Biochemist: The target is a tetratricopeptide repeat family protein from Fusobacterium: MLLEEEKNSAVSFNIALCYLKSQKYETVLFYLEKALAEIKRNRSIEISKDNYPELLAFEEENEAYTKPMLYLTPLQFPDLAREQILRLMVDILFILEKKEDMYRVINSLKNKNYKNVKDKIKRS

The starting nanobody, numbered sequentially: DVQLVESGGGSVQAGGSLRLSCAASGKTVSDLAMGWFRQAPGKEREGVAAGGGVEFITYYADSVKGRFTVSLDNAENTVYLQMNSLKPEDTALYYCAAGEWGSPGPLKPENYDYWGQGTQVTVSS

The two are predicted to dock like this:
């Protein structure tokens, strides 16, 4: 009951990270899907090469997408939260050998230049 | 409420193919977890394939992996089950089911709230 009243994408994402440590990849995928569904599309700052070129370049190369998501990220930067969730989902789908689903997720990303995504495209 | 109508069942020889359709009304299929289940005489209903969520992630029972494919048609509000390389043991009454997305175990019938009437698939040797 209390968890239903605290719908925040970061909570679901961070639960997914807990199961990732236990290598329960199907459970990780479930919580990533839940986190994605909980993204609220309100007014947000778009992050692109035109607006935030240095931030975008940093996000493309870093591995921080596998670290806990801050509670405020999905509230203030829902597009960044969405991209973080999808990046990890690509890794999990690769591990689970769900290649058709993985490519569908990759096609859904606004940015396809993330290091982990490019690595999965090369390895498949 | 969600209503589900299956079609496409029939008889086919082993090795053949069939495509089942599940037309949904009441809700958009992209907002639901959609599952295919089957029940042979004297057996429990078992999950066959499922898909759902924002990215339509798919799940398959081990017995059908590589032979069956679930897909979505948003324009027709319909989910399909493409069944290839059919075997006599695939003979069953096939049901389409829909539920709230977010439950672990997408192939577990208890996680689904809405069910179709079923369509018979018979595979002869």
């Amino acid at each position: 009951m209390l968890l239903e009243e605290e719908k925040n994408s970061a909570v679901s994402f961070n639960i997914a990270l807990c199961y990732l440590k236990s290598q329960k990849y199907e459970t990780v995928l479930f919580y990533l899907e839940k986190a994605l569904a909980e993204i609220k599309r309100n007014r947000s700052i778009e992050i692109s090469k035109d607006n935030y070129p240095e931030l975008l370049a940093f996000e493309e190369e870093n591995e921080a997408y596998t670290k806990p998501m801050l509670y405020l990220t999905p509230l203030q930067f829902p597009d960044l939260a969405r991209e973080q969730i999808l990046r990890l989902m690509v890794d999990i789908l690769f591990i689970l050998e769900k290649k058709e689903d993985m490519y569908r997720v990759i096609n859904s990303l606004k940015n396809k230049n993330y290091k982990n995504v490019k690595d999965k495209i090369k390895r498949s | 409420d969600v209503q589900l109508v299956e079609s496409g069942g029939g008889s086919v020889q082993a090795g053949g193919s069939l495509r089942l359709s599940c037309a949904a009304s009441g809700k958009t299929v992209s907002d639901l977890a959609m599952g295919w289940f089957r029940q042979a005489p004297g057996k429990e209903r078992e999950g066959v394939a499922a898909g759902g969520g924002v990215e339509f992630i798919t799940y398959y029972a081990d017995s059908v992996k590589g032979r069956f494919t679930v897909s979505l048609d948003n324009a027709e509000n319909t989910v399909y089950l493409q069944m290839n390389s059919l075997k006599p043991e695939d003979t069953a009454l096939y049901y389409c089911a829909a539920g709230e997305w977010g439950s672990p175990g997408p192939l577990k019938p208890e996680n689904y709230d809405y069910w179709g009437q079923g369509t018979q698939v018979t595979v002869s040797s």

The structures and binding effects are computed rather than measured, and may be mistaken.

Give me a verdict on the binder substitutions Gly53Glu, Glu55Asp, Tyr59His and Gly102Ser together: tighter, looser or the same?

Structural biologist: Much looser, by prediction, with no reliable pose. The binder's Glu55 makes a salt bridge to target Arg82 and a hydrogen bond to Ser108. A shorter aspartate might not reach them, but any of these substitutions could be responsible.

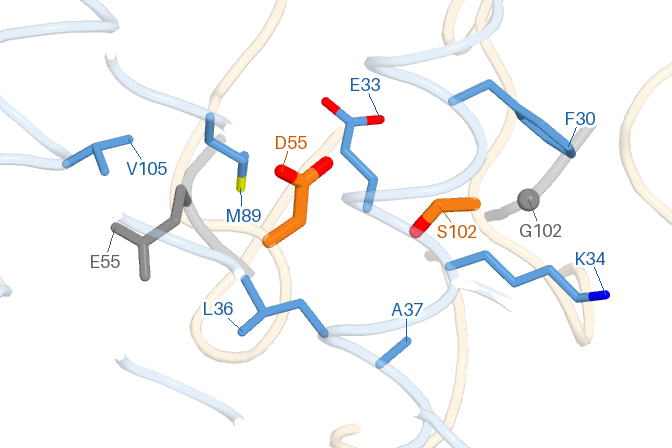
Glu55Asp and Gly102Ser near target Phe30, Leu36 and Val105, with old side chains gray, new ones orange and target residues blue. Throughout, dashed lines are the polar contacts of just the one model drawn; some don't hold up in repeat predictions, and the text doesn't count them.

Biochemist: Would you expect Gly52Leu, Gly53Ala, Val54Ile and Gly102Leu to loosen the binder's hold?

Structural biologist: Yes, the predicted hold loosens. Leu52 gains packing against target Glu33, while Ile54 meets target Leu36 and Ala37 just as valine does. The contacts don't explain the decline, and we keep the starting design.

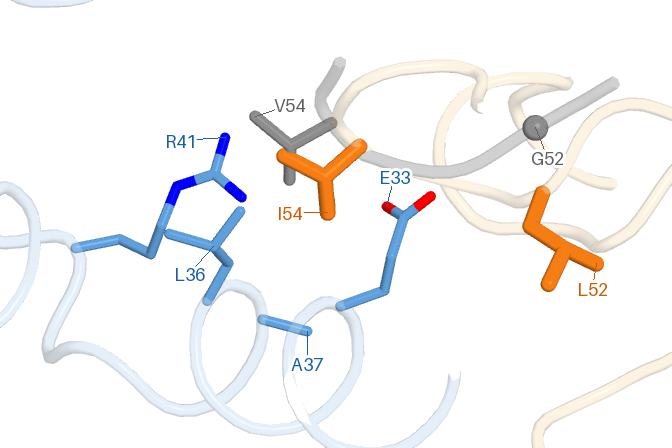
Val54Ile and Gly52Leu with target Glu33, Leu36 and Ala37.

Biochemist: Is the mutant with Thr58Arg and Tyr59Trp an improvement?

Structural biologist: Yes, a predicted improvement, and it becomes the working design. In CDR2, Arg58 keeps threonine's backbone hydrogen bonds to target Lys98 and Asp101 and adds salt bridges to Glu100 and Asp101, despite the like charge of nearby Arg104. Trp59 retains tyrosine's packing on target Leu29 and Lys98, and its larger ring reaches Glu26. Either substitution, or both, may help.

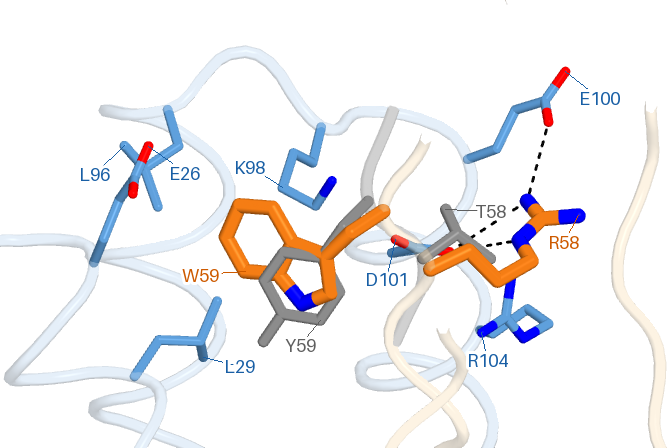
Thr58Arg and Tyr59Trp with target Glu26, Leu29, Lys98, Glu100 and Asp101.

Biochemist: How does binding shift, if at all, with Ser103Asp?

Structural biologist: It shifts downward in the prediction. Both serine and aspartate only graze target Phe30 from CDR3, and CDR2 even gains backbone hydrogen bonds to target Glu33. The contacts leave the loss unexplained.

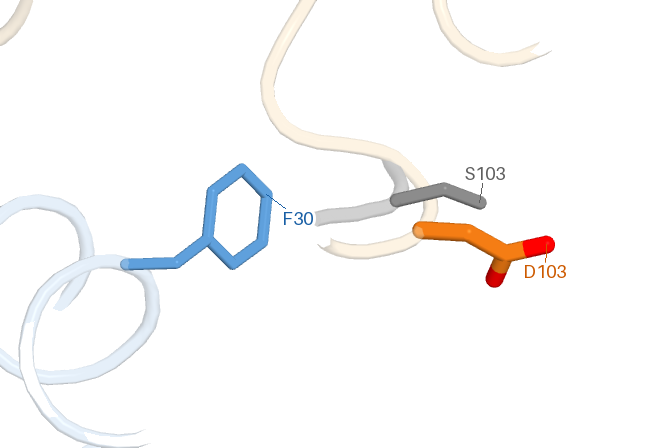
Ser103Asp beside target Phe30.

Biochemist: Describe the consequence of Ile57Met or two.

Structural biologist: Steep predicted decline. The binder's Ile57 nestles against target Glu33, Met89, Leu93 and Asp101, whereas the mutant has no dependable pose. Methionine is hydrophobic too, so I infer that isoleucine's compact, branched shape matters.

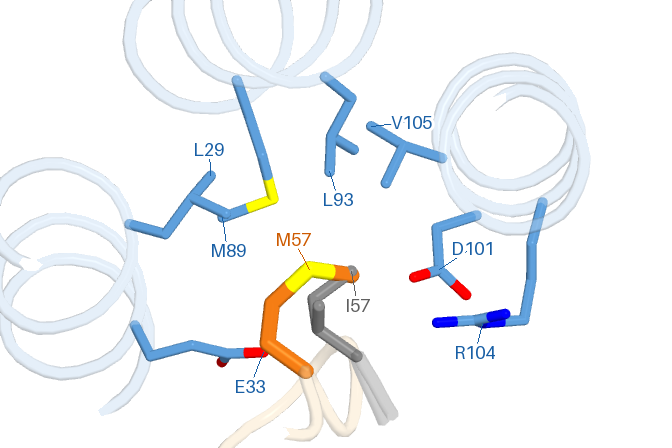
Ile57Met among target Glu33, Met89, Leu93 and Asp101.

Biochemist: Tighter, looser or the same with Ser30Gly, Val54Ile, Phe56Arg and Ile57Ser?

Structural biologist: Predicted to be far looser, without a trustworthy pose. Serine gives up the hydrophobic bulk of Ile57, and Arg56 puts a positive charge where the binder's backbone bonds to target Arg104. Both are plausible causes, though neither is isolated.

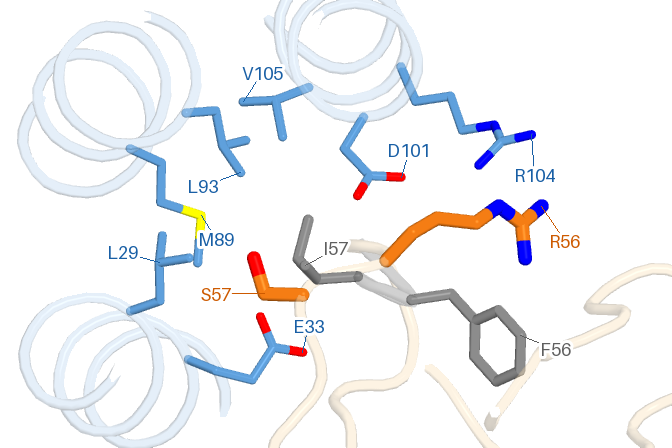
Ile57Ser and Phe56Arg near target Met89, Leu93 and Arg104.

Biochemist: Should Gly53Lys with Trp101Tyr weaken the hold?

Structural biologist: Yes, greatly, according to the prediction. The binder's Trp101 lies across target Phe30, Glu33, Lys34 and Ala37, and tyrosine keeps only Lys34. Lys53 now meets target Ala37, the pose moves, and the binder's Glu55 loses target Leu86, Arg104 and Val105. The smaller ring or the bulky lysine could be behind it.

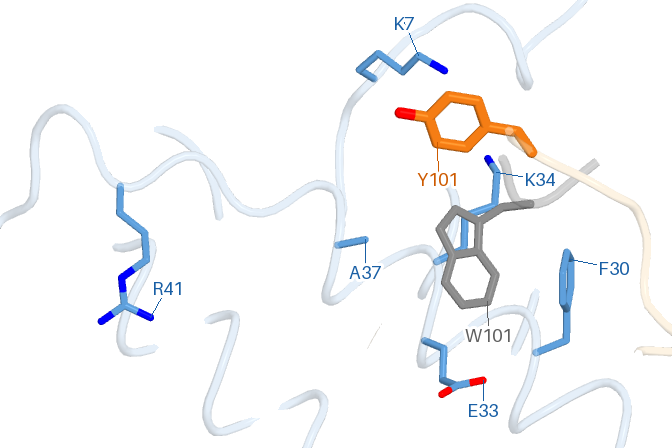
Trp101Tyr with target Phe30, Glu33, Lys34 and Ala37.

Biochemist: Does Trp59Met improve on the working design?

Structural biologist: No, it's a large predicted step backward, and the pose becomes uncertain. A flexible methionine probably cannot replace the broad, flat surface that tryptophan lays against target Glu26, Leu29 and Lys98.

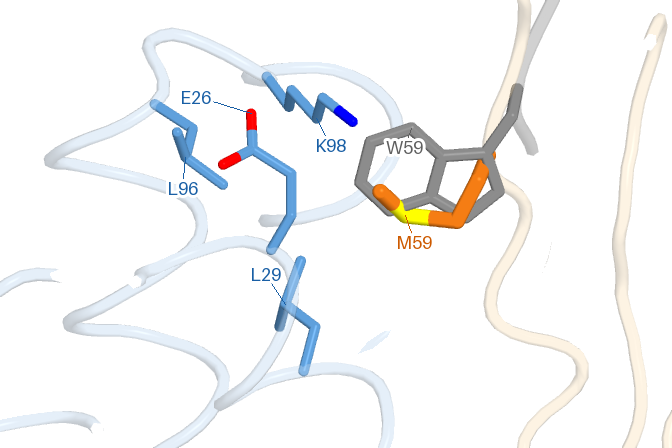
Trp59Met with target Glu26, Leu29 and Lys98.

Biochemist: Which way does binding move with Gly53Lys, Trp59Leu, Trp101His and Pro104Trp?

Structural biologist: Sharply downward, as modelled, with no credible pose. This mutant gives up both tryptophans at the interface and the proline resting on target Thr27 and Phe30. So much packing changes that I can't single out a cause.

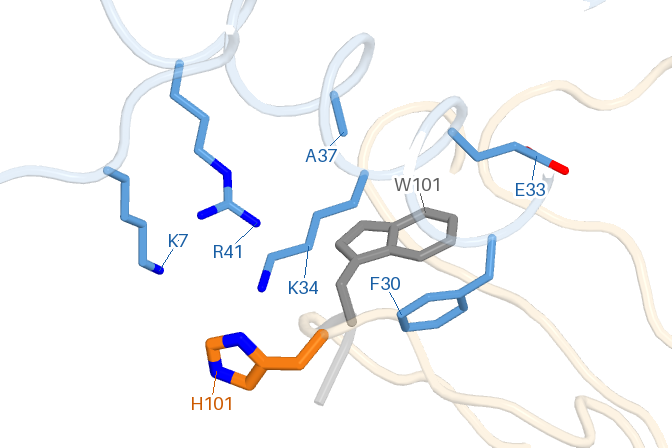
Trp101His near target Phe30, Glu33 and Lys34, with the mutant laid onto the working design's pose.

Biochemist: Briefly, what comes of Asp31Trp, Gly102Ala, Ser103Thr and Pro104Gly?

Structural biologist: A large predicted decline. Trp31, in CDR1, gains packing on target Ala37 and Arg41, but Gly104 trades proline's packing on target Thr27 and Phe30 for a backbone hydrogen bond to Tyr31. The binder's Arg58, Trp59 and Trp101 also lose contacts. Removing a rigid proline may unsettle CDR3.

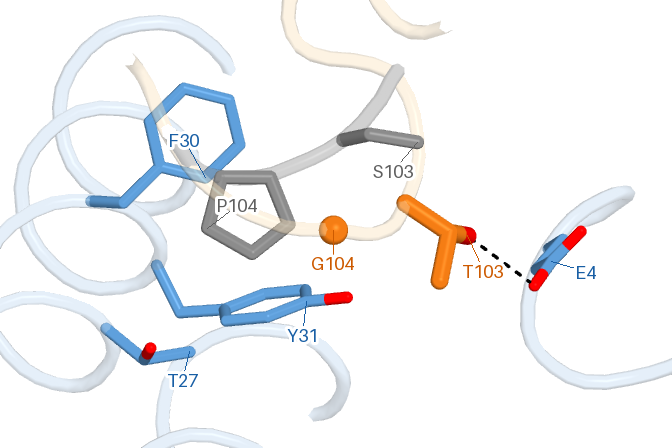
Pro104Gly and Ser103Thr near target Thr27, Phe30 and Tyr31.

Biochemist: Your verdict on Trp59Tyr with Gly105Glu?

Structural biologist: Looser, the prediction says. Tyr59 keeps target Leu29 and Lys98 but loses Glu26, and the binder's Trp101 loses packing on target Phe30, Glu33 and Lys34. Neither glycine nor glutamate at 105 makes a lasting contact, so I suspect the smaller ring.

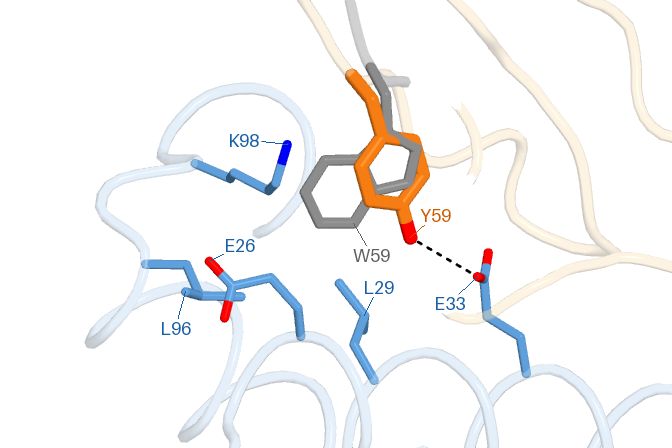
Trp59Tyr with target Glu26, Leu29 and Lys98.

Biochemist: Would you expect Glu55Met to loosen the hold?

Structural biologist: No, it is predicted to tighten it, and this becomes the working design. The salt bridge to target Arg82 and the hydrogen bond to Ser108 go, but methionine packs against target Leu86, Met89, Val105 and Ser108 and keeps the backbone bond to Arg104. Burying a charge in this largely hydrophobic patch probably costs more than the salt bridge repays.

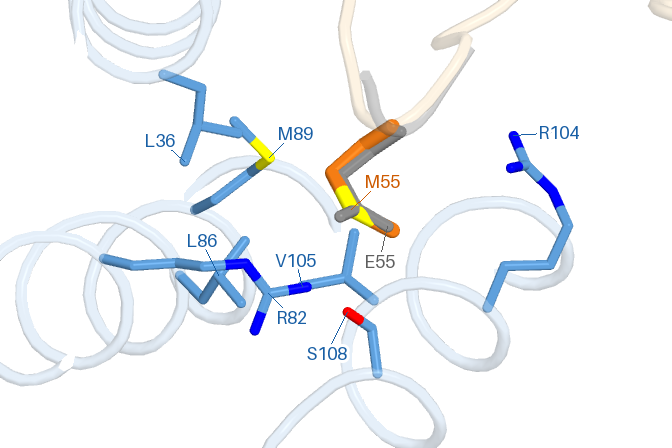
Glu55Met with target Arg82, Leu86, Met89, Val105 and Ser108.

Biochemist: Is the combination of Phe56Trp, Trp101Phe, Gly105Glu and Pro106Leu an improvement?

Structural biologist: Yes, in the prediction, so it is the new working design. Trp56 keeps the backbone hydrogen bond to target Arg104 and, along with the binder's Val54 and Met55, gains backbone bonding to target Glu33. Phe101 still covers target Phe30 and Glu33 but releases Lys34 and Ala37. Binder positions 105 and 106 stay clear of the target. CDR2 may sit better, though no single substitution can take the credit.

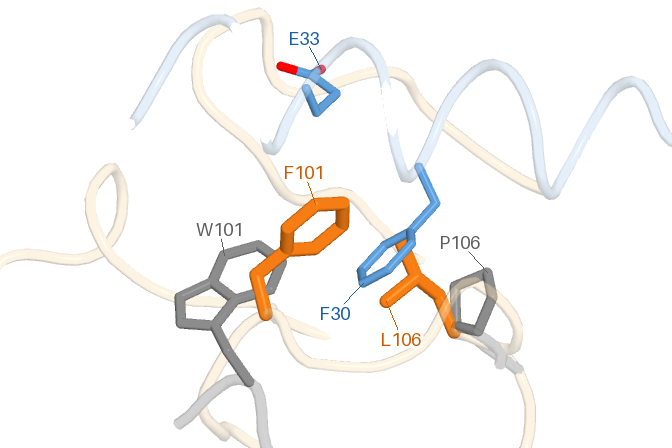
Trp101Phe and Pro106Leu with target Phe30 and Glu33, the previous binder laid onto the new pose.

Biochemist: How does binding shift with Gly53Pro, Arg58Tyr, Ser103Arg and Pro104Arg?

Structural biologist: Far downward, as computed. Tyr58 only brushes target Lys98, losing arginine's backbone bonds and its salt bridges to target Glu100 and Asp101. The binder's new Arg104 packs on target Phe30 and Tyr31, but such gains apparently don't compensate. The lost charge pairing is a likely contributor.

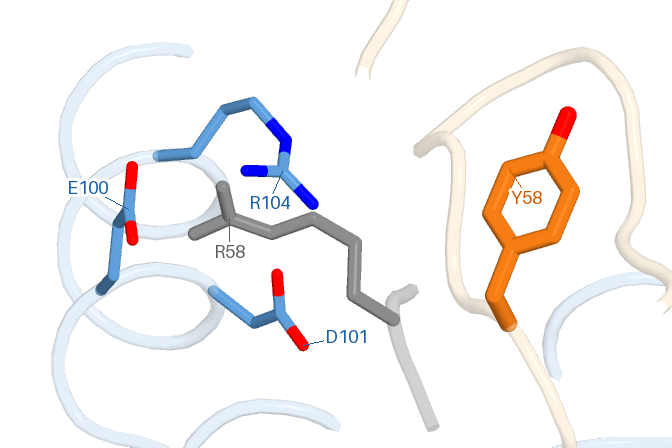
Arg58Tyr with target Glu100, Asp101 and Arg104.

Biochemist: Sum up Phe101Leu with Pro104Gly.

Structural biologist: A major predicted decline. The binder's Phe101 and Pro104 both rest on target Phe30, with Phe101 also reaching Glu33, and neither replacement keeps a steady contact. CDR3 seems to need those rings to grip this helix.

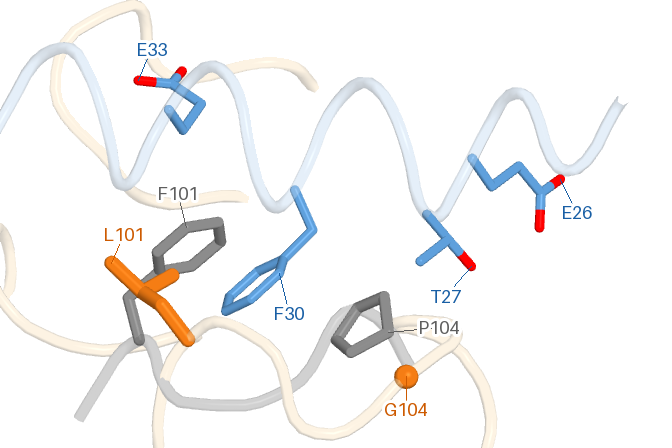
Phe101Leu and Pro104Gly near target Phe30 and Glu33.

Biochemist: Which design comes out best overall?

Structural biologist: The one carrying Glu55Met, Phe56Trp, Thr58Arg, Tyr59Trp, Trp101Phe, Gly105Glu and Pro106Leu. It is predicted to bind far better than the start, with a confidently modelled interface: DVQLVESGGGSVQAGGSLRLSCAASGKTVSDLAMGWFRQAPGKEREGVAAGGGVMWIRWYADSVKGRFTVSLDNAENTVYLQMNSLKPEDTALYYCAAGEFGSPELLKPENYDYWGQGTQVTVSS

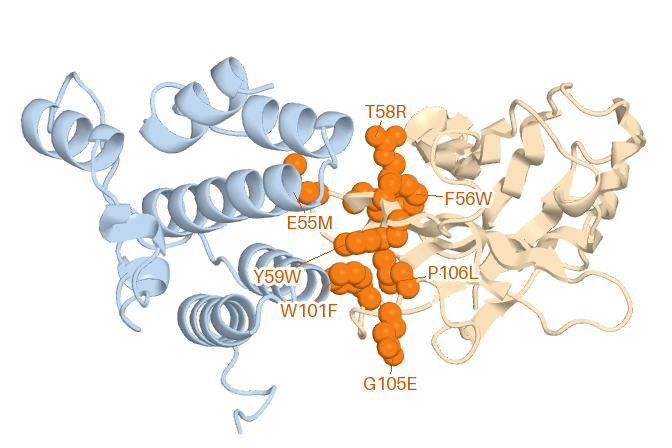
The final complex, with the target pale blue, the binder pale orange and side chains that differ from the start as orange spheres.

Biochemist: So what does this target want from a binder?

Structural biologist: The predictions favor an interface carried mainly by CDR2, whose backbone bonds to target Glu33, Lys98, Asp101 and Arg104. They favor methionine at binder position 55 for the patch around target Leu86, Met89 and Val105, and branched isoleucine at 57 against target Leu93. Binder position 58 suits arginine, facing the acidic Glu100 and Asp101, and 59 suits tryptophan, spread over target Glu26, Leu29, Leu96 and Lys98. In CDR3, they favor phenylalanine or tryptophan at 101 and proline at 104, both against target Phe30.

They argue against methionine at binder position 57 or 59, aspartate at 103 and a buried charge at 55. Every mutant replacing the binder's Gly53 or Pro104 also fares worse, though always alongside other substitutions, so those are tentatively best left alone.